How does an antibody grip a surface where aromatic rings sit among charges of both signs? This site on a winged helix-turn-helix domain-containing protein from Cellvibrionales places a histidine, a tryptophan and a tyrosine in the same helical stretch as a glutamate and an arginine. A binder has to cover nonpolar surface without stranding polar groups away from water.

Every structure and binding outcome here is computed, and none comes from an experiment.

The target: MKKATPKSSQLHTTNSTASSDQRQRLLIALRRVGNEGLTTIQIREQLDIMMPAARVHELRWNYGYNIQAIPAHDRNAQGNRHTCKRYVLFSGQWDKVRRAA

The starting antibody Fv: VH: EVQLVQSGAEVKKPGESLKISCKGSGYTFNVKSVGWVRQMPGKGLEWMGIIFFKNSVKRYSPSFQGQVTISADKSITTAYLQWSSLKASDTAMYYCARVGGKNKPGALDLWGQGTLVTVSS VL: DIVMTQTPLSSPVTLGQPASISCRSSQSLDDEDGYTFISWLQQRPGQPPRLLIYEVSKRASGVPDRFSGSGAGTDFTLKISRVEAEDVGVYYCMQIDDSYLTFGGGTKVEIK

Structure prediction before any mutation:
């Protein structure tokens, strides 16, 4: 039974700024797009992640995900062209998925 | 307190195999990954590669890909660096370091004491 | 891929005087978030390396405030405001990017 107190502890559900939730959103999206990858701009604007490079750095160096970055250009929502990175997850799920056997 | 404790110094001949270890101590699993660093006598630091304990993912520096084997046993929080056939040029100090420390992702914030490997004929 | 070039190779310093160590990368280390993952290590004689500075300018736990880091782009600096006898050793910059971690060649600080 849920208490009458608000679910304030769960108010982080939609577009949470917590780093762990942002990393999870990023991983899901990188898996979905496969070899196409996502640019820094797409990650900021489509996933509501203000610091994409920091989240990728954590995924690589704290969690071992093989995310490659390629120099890229993209336009933000206002049409302004920016130099940025395109991030591609290699073989998503590779070691985690294969352990299941 | 978390420490990285490395196996003792080794004196070997060319062609011999060797496996050295780096054990994380502590009752909590605060060491998520271990990187290996070589320091040749009188020289600077060289990055060799990293292993992540949770999933055994490895990544080697290109200079060391195929030259050494990095492995781990997460049940005892121990990383290994292994040669199938040592060369005299493998004579060096080998350090392990924690790469993904809390609040310092990618910093080398905890270091082992080093393992001196001497390979001479 | 990324080369880290340190200068000077050796920095003899009078006790109590400042020291400044430069590190230059072959490519910009700035990211789009404003974070730069460059660190400085200290290796005292006969000891393993020790983290001094991470993320350009953040001091690691237990590091005295006489150590400071700064820089952006390709140029980074470690400063010791007043060198003490315990600061003798070799200092390394290091960067970590999307694929690799690389060290600078080292700068030896010694008391003259």
């Amino acid at each position: 039974m849920k208490k009458a107190t608000p679910k304030s502890s769960q108010l982080h559900t939609t577009n949470s700024t917590a780093s762990s939730d942002q990393r999870q959103r990023l991983l899901i999206a990188l898996r979905r797009v496969g070899n196409e990858g996502l640019t820094t701009i797409q990650i900021r604007e489509q996933l509501d992640i203000m610091m994409p490079a920091a989240r990728v750095h954590e995924l690589r160096w704290n969690y071992g995900y093989n995310i490659q970055a390629i120099p890229a250009h993209d336009r933000n929502a206002q049409g302004n062209r920016h130099t940025c990175k395109r991030y591609v997850l290699f073989s998503g799920q590779w070691d985690k998925v294969r352990r299941a056997a | 307190e978390v420490q990285l404790v490395q196996s003792g110094a080794e004196v070997k001949k060319p062609g011999e195999s060797l496996k050295i270890s780096c054990k994380g101590s502590g009752y909590t699993f605060n060491v998520k990954s271990v990187g290996w660093v070589r320091q040749m006598p009188g020289k600077g630091l060289e990055w060799m590669g990293i292993i992540f304990f949770k999933n055994s993912v490895k990544r080697y520096s290109p200079s060391f890909q195929g030259q050494v084997t990095i492995s781990a046993d997460k049940s005892i929080t121990t990383a290994y660096l292994q040669w199938s056939s040592l060369k005299a040029s493998d004579t060096a100090m080998y350090y392990c370091a924690r790469v993904g420390g809390k609040n310092k992702p990618g910093a080398l914030d905890l270091w082992g004491q080093g393992t001196l490997v001497t390979v001479s004929s | 891929d990324i080369v880290m070039t340190q200068t000077p190779l050796s920095s003899p310093v009078t006790l109590g005087q400042p020291a400044s160590i430069s590190c230059r990368s072959s490519q910009s280390l700035d990211d789009e978030d404003g974070y730069t993952f460059i660190s400085w290590l200290q290796q005292r004689p006969g000891q393993p390396p020790r983290l001094l500075i991470y993320e350009v300018s953040k001091r690691a736990s237990g590091v005295p405030d006489r150590f400071s880091g700064s820089g952006a782009g390709t140029d980074f600096t470690l400063k010791i405001s007043r060198v003490e006898a315990e600061d003798v050793g070799v200092y390394y910059c290091m960067q970590i990017d999307d694929s690799y971690l690389t060290f600078g060649g080292g700068t030896k600080v010694e008391i003259k």

Numbering is sequential along each chain. Antibody residues carry a VH or VL prefix, and unprefixed residues belong to the target. Each mutant is compared with the parent sequence, the best design at that point.

## VH p.Lys54Trp

VH Lys54, in CDR-H2, has no consistent contact with the target. The predicted effect of tryptophan on binding is neutral. The new residue hydrogen-bonds to the Tyr63 backbone and rests against Tyr65, but these contacts bring no clear advantage, and lysine stays.

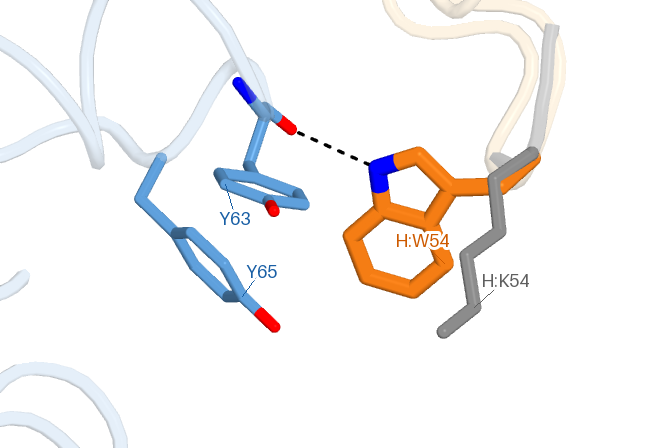
VH p.Lys54Trp, with the old binder overlaid on the new pose, shows the old side chain in gray, the new in orange, and target Tyr63 and Tyr65 in blue. Only one of the repeated predictions is pictured each time, with dashes for its possible hydrogen bonds; the text follows the consensus of the predictions, so the two can differ.

## VH p.Lys54Asp

Aspartate reverses the charge of the same unengaged lysine. Following this substitution, the modelled complex is about equally stable. VH Asp54 only grazes Tyr63. With three such different residues faring alike, the position is probably peripheral.

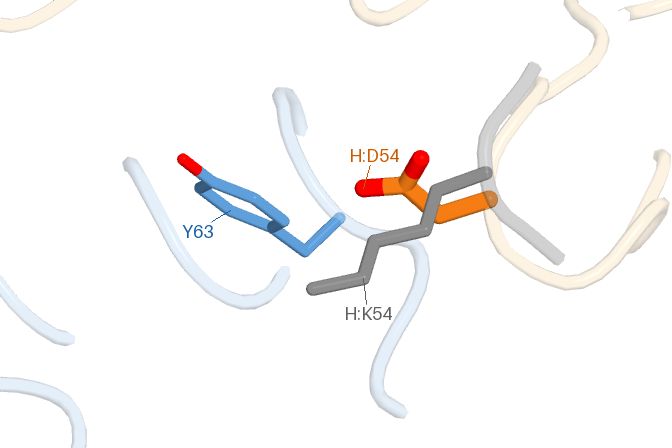
VH p.Lys54Asp near target Tyr63, with the old binder overlaid on the new pose.

## VL p.Ile96Asp

VL Ile96, in CDR-L3, lies against His57 and Trp61. Here's my read on aspartate: probably no real difference in predicted affinity. It keeps the Trp61 packing, bonds to both residues through its backbone, and adds another hydrogen bond to His57. The cost of partly burying a charge may cancel those gains.

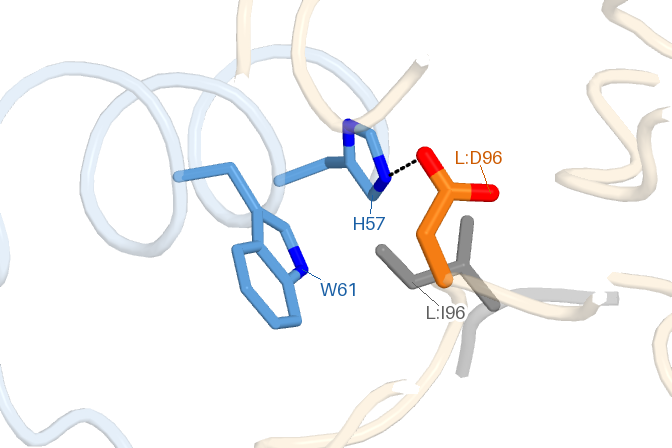
VL p.Ile96Asp beside target His57 and Trp61.

## VL p.Tyr35Trp

VL Tyr35, in CDR-L1, contacts Met51 and Ala54. The tryptophan mutant's predicted engagement with the target likely remains steady. The larger ring also reaches Ala53, but VL Asp31 loses its own contact there and VL Glu32 loses a backbone hydrogen bond to Arg44, suggesting an even trade.

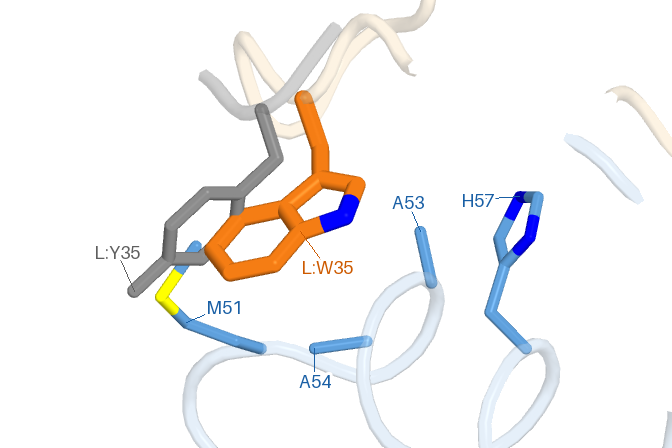
VL p.Tyr35Trp with target Met51, Ala53, Ala54 and His57.

## VH p.Asn55Trp

VH Asn55, in CDR-H2, hydrogen-bonds to the Tyr63 backbone. The computed effect of tryptophan on binding is negative. No reliable bound arrangement emerges, so its contacts are unknown. A bulky ring may be unable to replace the small amide in that bond.

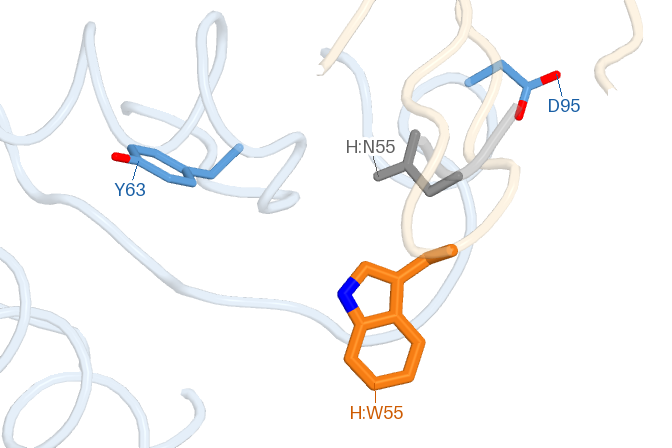
VH p.Asn55Trp with target Tyr63 and Asp95.

## VL p.Tyr35Thr

Threonine removes the ring that VL Tyr35 lays against Met51 and Ala54. Following this substitution, the complex is predicted to be more stable. VL Thr35 merely brushes Met51, so contacts do not explain the gain, although a smaller residue might let the loop settle more comfortably. This mutant becomes the parent sequence.

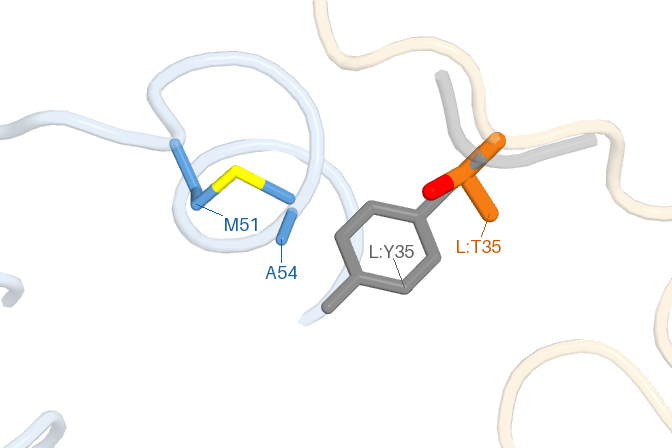
VL p.Tyr35Thr near target Met51 and Ala54.

## VL p.Glu32Arg

In the parent sequence, VL Glu32 of CDR-L1 touches Thr40, Cys84 and Lys85. It hydrogen-bonds to Tyr87, to the Lys85 backbone and, through its own backbone, to Arg44. My read on arginine: probably a loss in predicted affinity. It contacts only Thr83 and Cys84, and neighboring VL Asp33 loses its salt bridge to Arg44. A positive charge is likely unwelcome near Arg44 and Lys85.

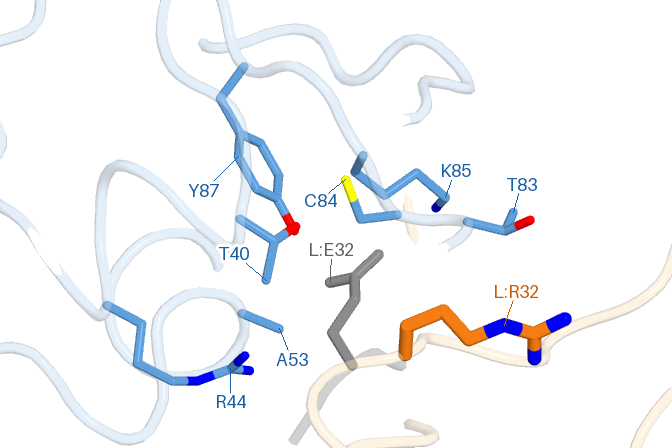
VL p.Glu32Arg among target Thr40, Arg44, Thr83, Cys84, Lys85 and Tyr87.

## VL p.Tyr100His

VL Tyr100, in CDR-L3, makes only glancing contact with Trp61. The expected effect of histidine on binding is neutral. Its contact is just as faint, so there is probably little to gain or lose in this exchange of rings.

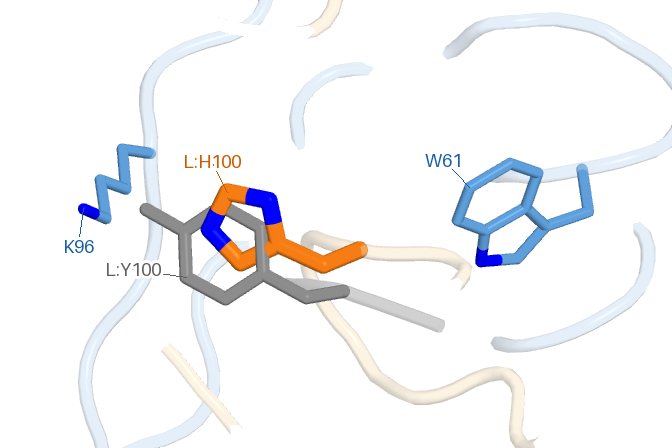
VL p.Tyr100His with target Trp61 and Lys96.

## VL p.Ile96Met

Methionine replaces the branched VL Ile96 that leans on His57 and Trp61. The modelled complex is more stable after the change. VL Met96 retains both contacts and bonds to both residues through its backbone, while VL Ser99 gains contact with Trp94. Aspartate forms those backbone bonds too, so the advantage may lie in making them with a flexible, uncharged side chain. The substitution joins VL Thr35 in the parent sequence.

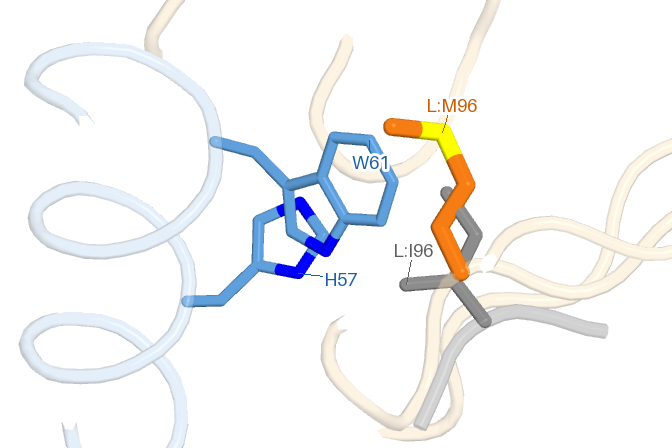
VL p.Ile96Met beside target His57 and Trp61.

## VH p.Ser33Asp

VH Ser33, in CDR-H1, just reaches Trp61. My read on aspartate: probably a large loss in predicted affinity. It skims Trp61 and Asn62 without gaining a hydrogen bond. Those sparse contacts hardly explain the drop, but an unpaired charge shielded from water could.

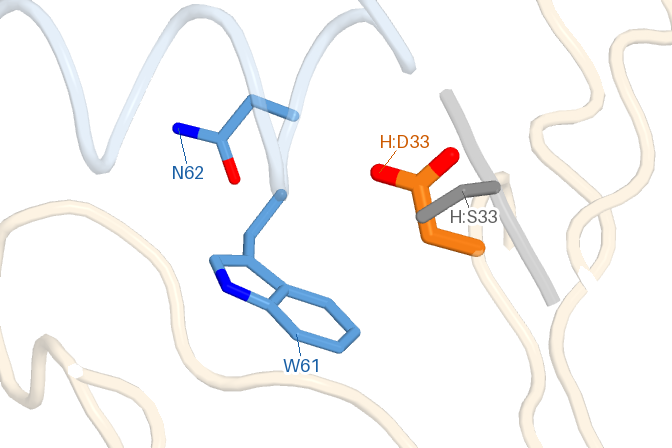
VH p.Ser33Asp near target Trp61 and Asn62.

## VH p.Phe52Met

VH Phe52, in CDR-H2, spans Trp61, Asn62, Tyr63 and Gly64. With methionine, modelled engagement likely fades. The Asn62 contact disappears, as does the backbone hydrogen bond from VH Gly100 to that residue. A flexible chain seems to cover this patch less well than a flat ring.

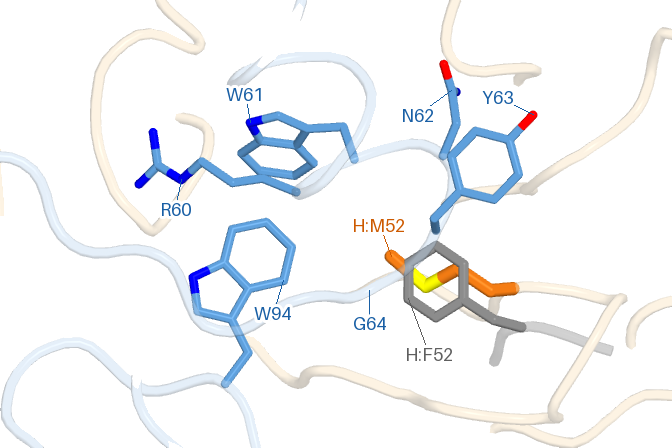
VH p.Phe52Met with target Arg60 through Gly64 and Trp94.

## VH p.Gly106Met

VH Gly106, in CDR-H3, hydrogen-bonds to His57 through its backbone. The predicted effect of methionine on binding is neutral. The bond survives and the side chain meets His57 and Glu58, but CDR-L1 loses contacts with Thr40 and Ala53, perhaps offsetting the added packing. Glycine stays.

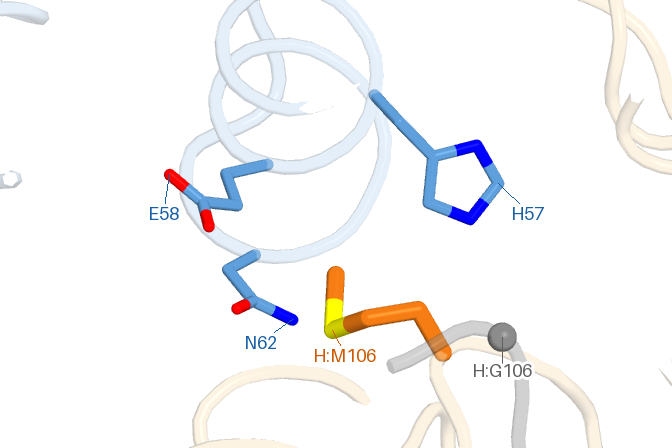
VH p.Gly106Met with target His57, Glu58 and Asn62.

## VH p.Phe52Arg

Arginine puts a charge where VH Phe52 covers Trp61 through Gly64. Following this substitution, the computed complex is far less stable. The antibody cannot be placed with confidence. Like methionine, arginine gives up the aromatic ring, and it probably pays a further price for drawing its charge out of water.

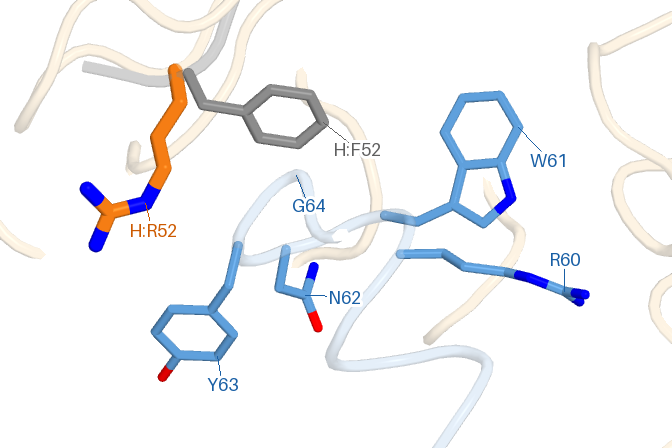
VH p.Phe52Arg overlaid on the parent sequence's pose, with target Arg60 through Gly64.

## VH p.Ser33Trp

Tryptophan replaces little VH Ser33, which lightly touches Trp61. My read: probably a large loss in computed affinity. There is no trustworthy pose to inspect, but crowding is plausible. Together with the aspartate result, this suggests a space suited to something small and neutral.

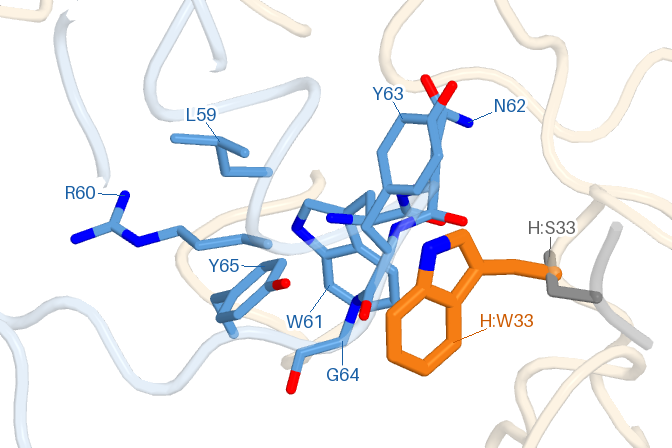
VH p.Ser33Trp overlaid on the parent sequence's pose, with target Leu59 through Tyr65.

## VL p.Asp31Asn

VL Asp31, in CDR-L1, rests on Ala53, and asparagine offers a similar shape without the charge. This mutant's predicted engagement likely intensifies. VL Asn31 keeps that contact and hydrogen-bonds to Lys85, while VL Phe37 also reaches Ala53. The new bond may help, as may reduced repulsion beside acidic VL Glu32 and VL Asp33. The substitution enters the parent sequence.

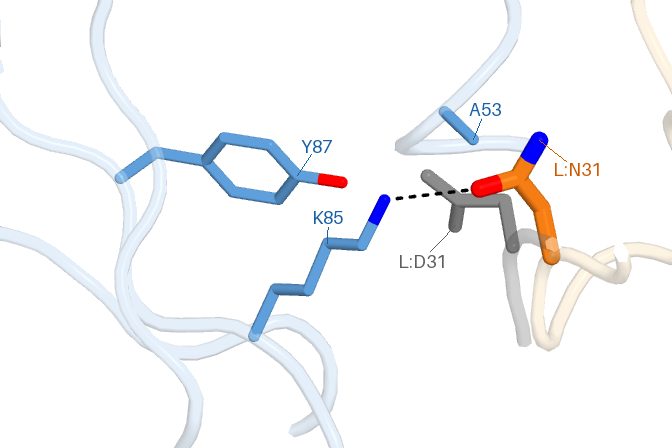
VL p.Asp31Asn with target Ala53, Lys85 and Tyr87.

## VL p.Asp98Phe

VL Asp98, in CDR-L3, now bonds to Trp61 through its backbone. With phenylalanine there, the complex is predicted to be less stable. That bond persists, but VH Arg59 loses its hydrogen bond to the Arg60 backbone, and VL Ser99 parts from Trp94. The ring apparently unsettles its surroundings without adding packing of its own.

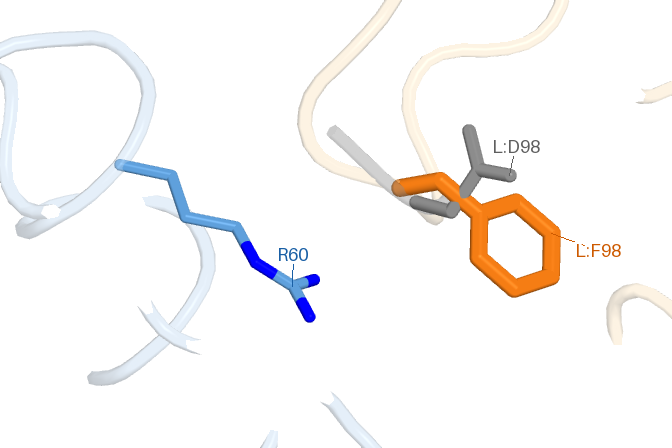
VL p.Asp98Phe near target Arg60.

## What the predictions favor

The best design carries VL p.Tyr35Thr, VL p.Ile96Met and VL p.Asp31Asn. It is predicted to bind far better than the start, with a confidently modelled interface.

Its sequence: VH: EVQLVQSGAEVKKPGESLKISCKGSGYTFNVKSVGWVRQMPGKGLEWMGIIFFKNSVKRYSPSFQGQVTISADKSITTAYLQWSSLKASDTAMYYCARVGGKNKPGALDLWGQGTLVTVSS VL: DIVMTQTPLSSPVTLGQPASISCRSSQSLDNEDGTTFISWLQQRPGQPPRLLIYEVSKRASGVPDRFSGSGAGTDFTLKISRVEAEDVGVYYCMQMDDSYLTFGGGTKVEIK

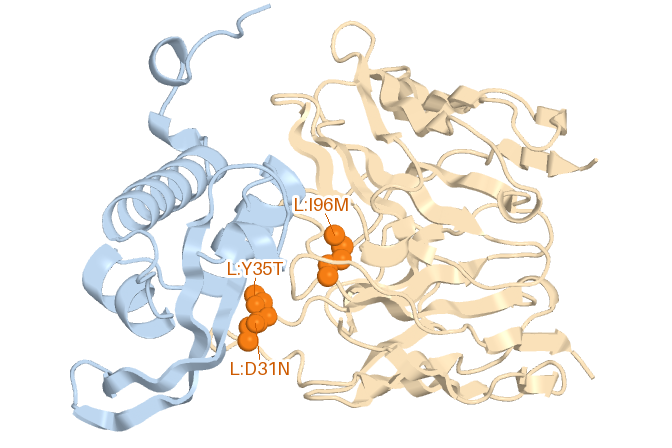
The whole final complex, with the target in pale blue, the binder in pale orange, and side chains that differ from the start as orange spheres.

The predictions favor a largely nonpolar enclosure for Trp61, built from VH Trp47, VH Ile50, VH Phe52, VH Val99, VL Met96 and VL Leu101. They prefer the aromatic ring at VH 52 and flexible methionine at VL 96. Around this core, the CDR-H3 and CDR-L3 backbones hydrogen-bond to His57, Arg60, Trp61 and Asn62.

CDR-L1 holds a second, more polar patch. Here the models favor an acid at VL 32, which pairs with Arg44 in the final complex, a neutral amide at VL 31 facing Lys85, and compact threonine over a large ring at VL 35. VL Asp33 bonds to the backbone of Ala53 and Ala54.

VH 54, VH 106 and VL 100 tolerate the substitutions tried, with no predicted benefit. The predictions argue against positive charge at VL 32, giving up the ring at VH 52, bulky aromatics at VH 55 or VL 98, and either bulk or negative charge at VH 33, beside the target's Trp61.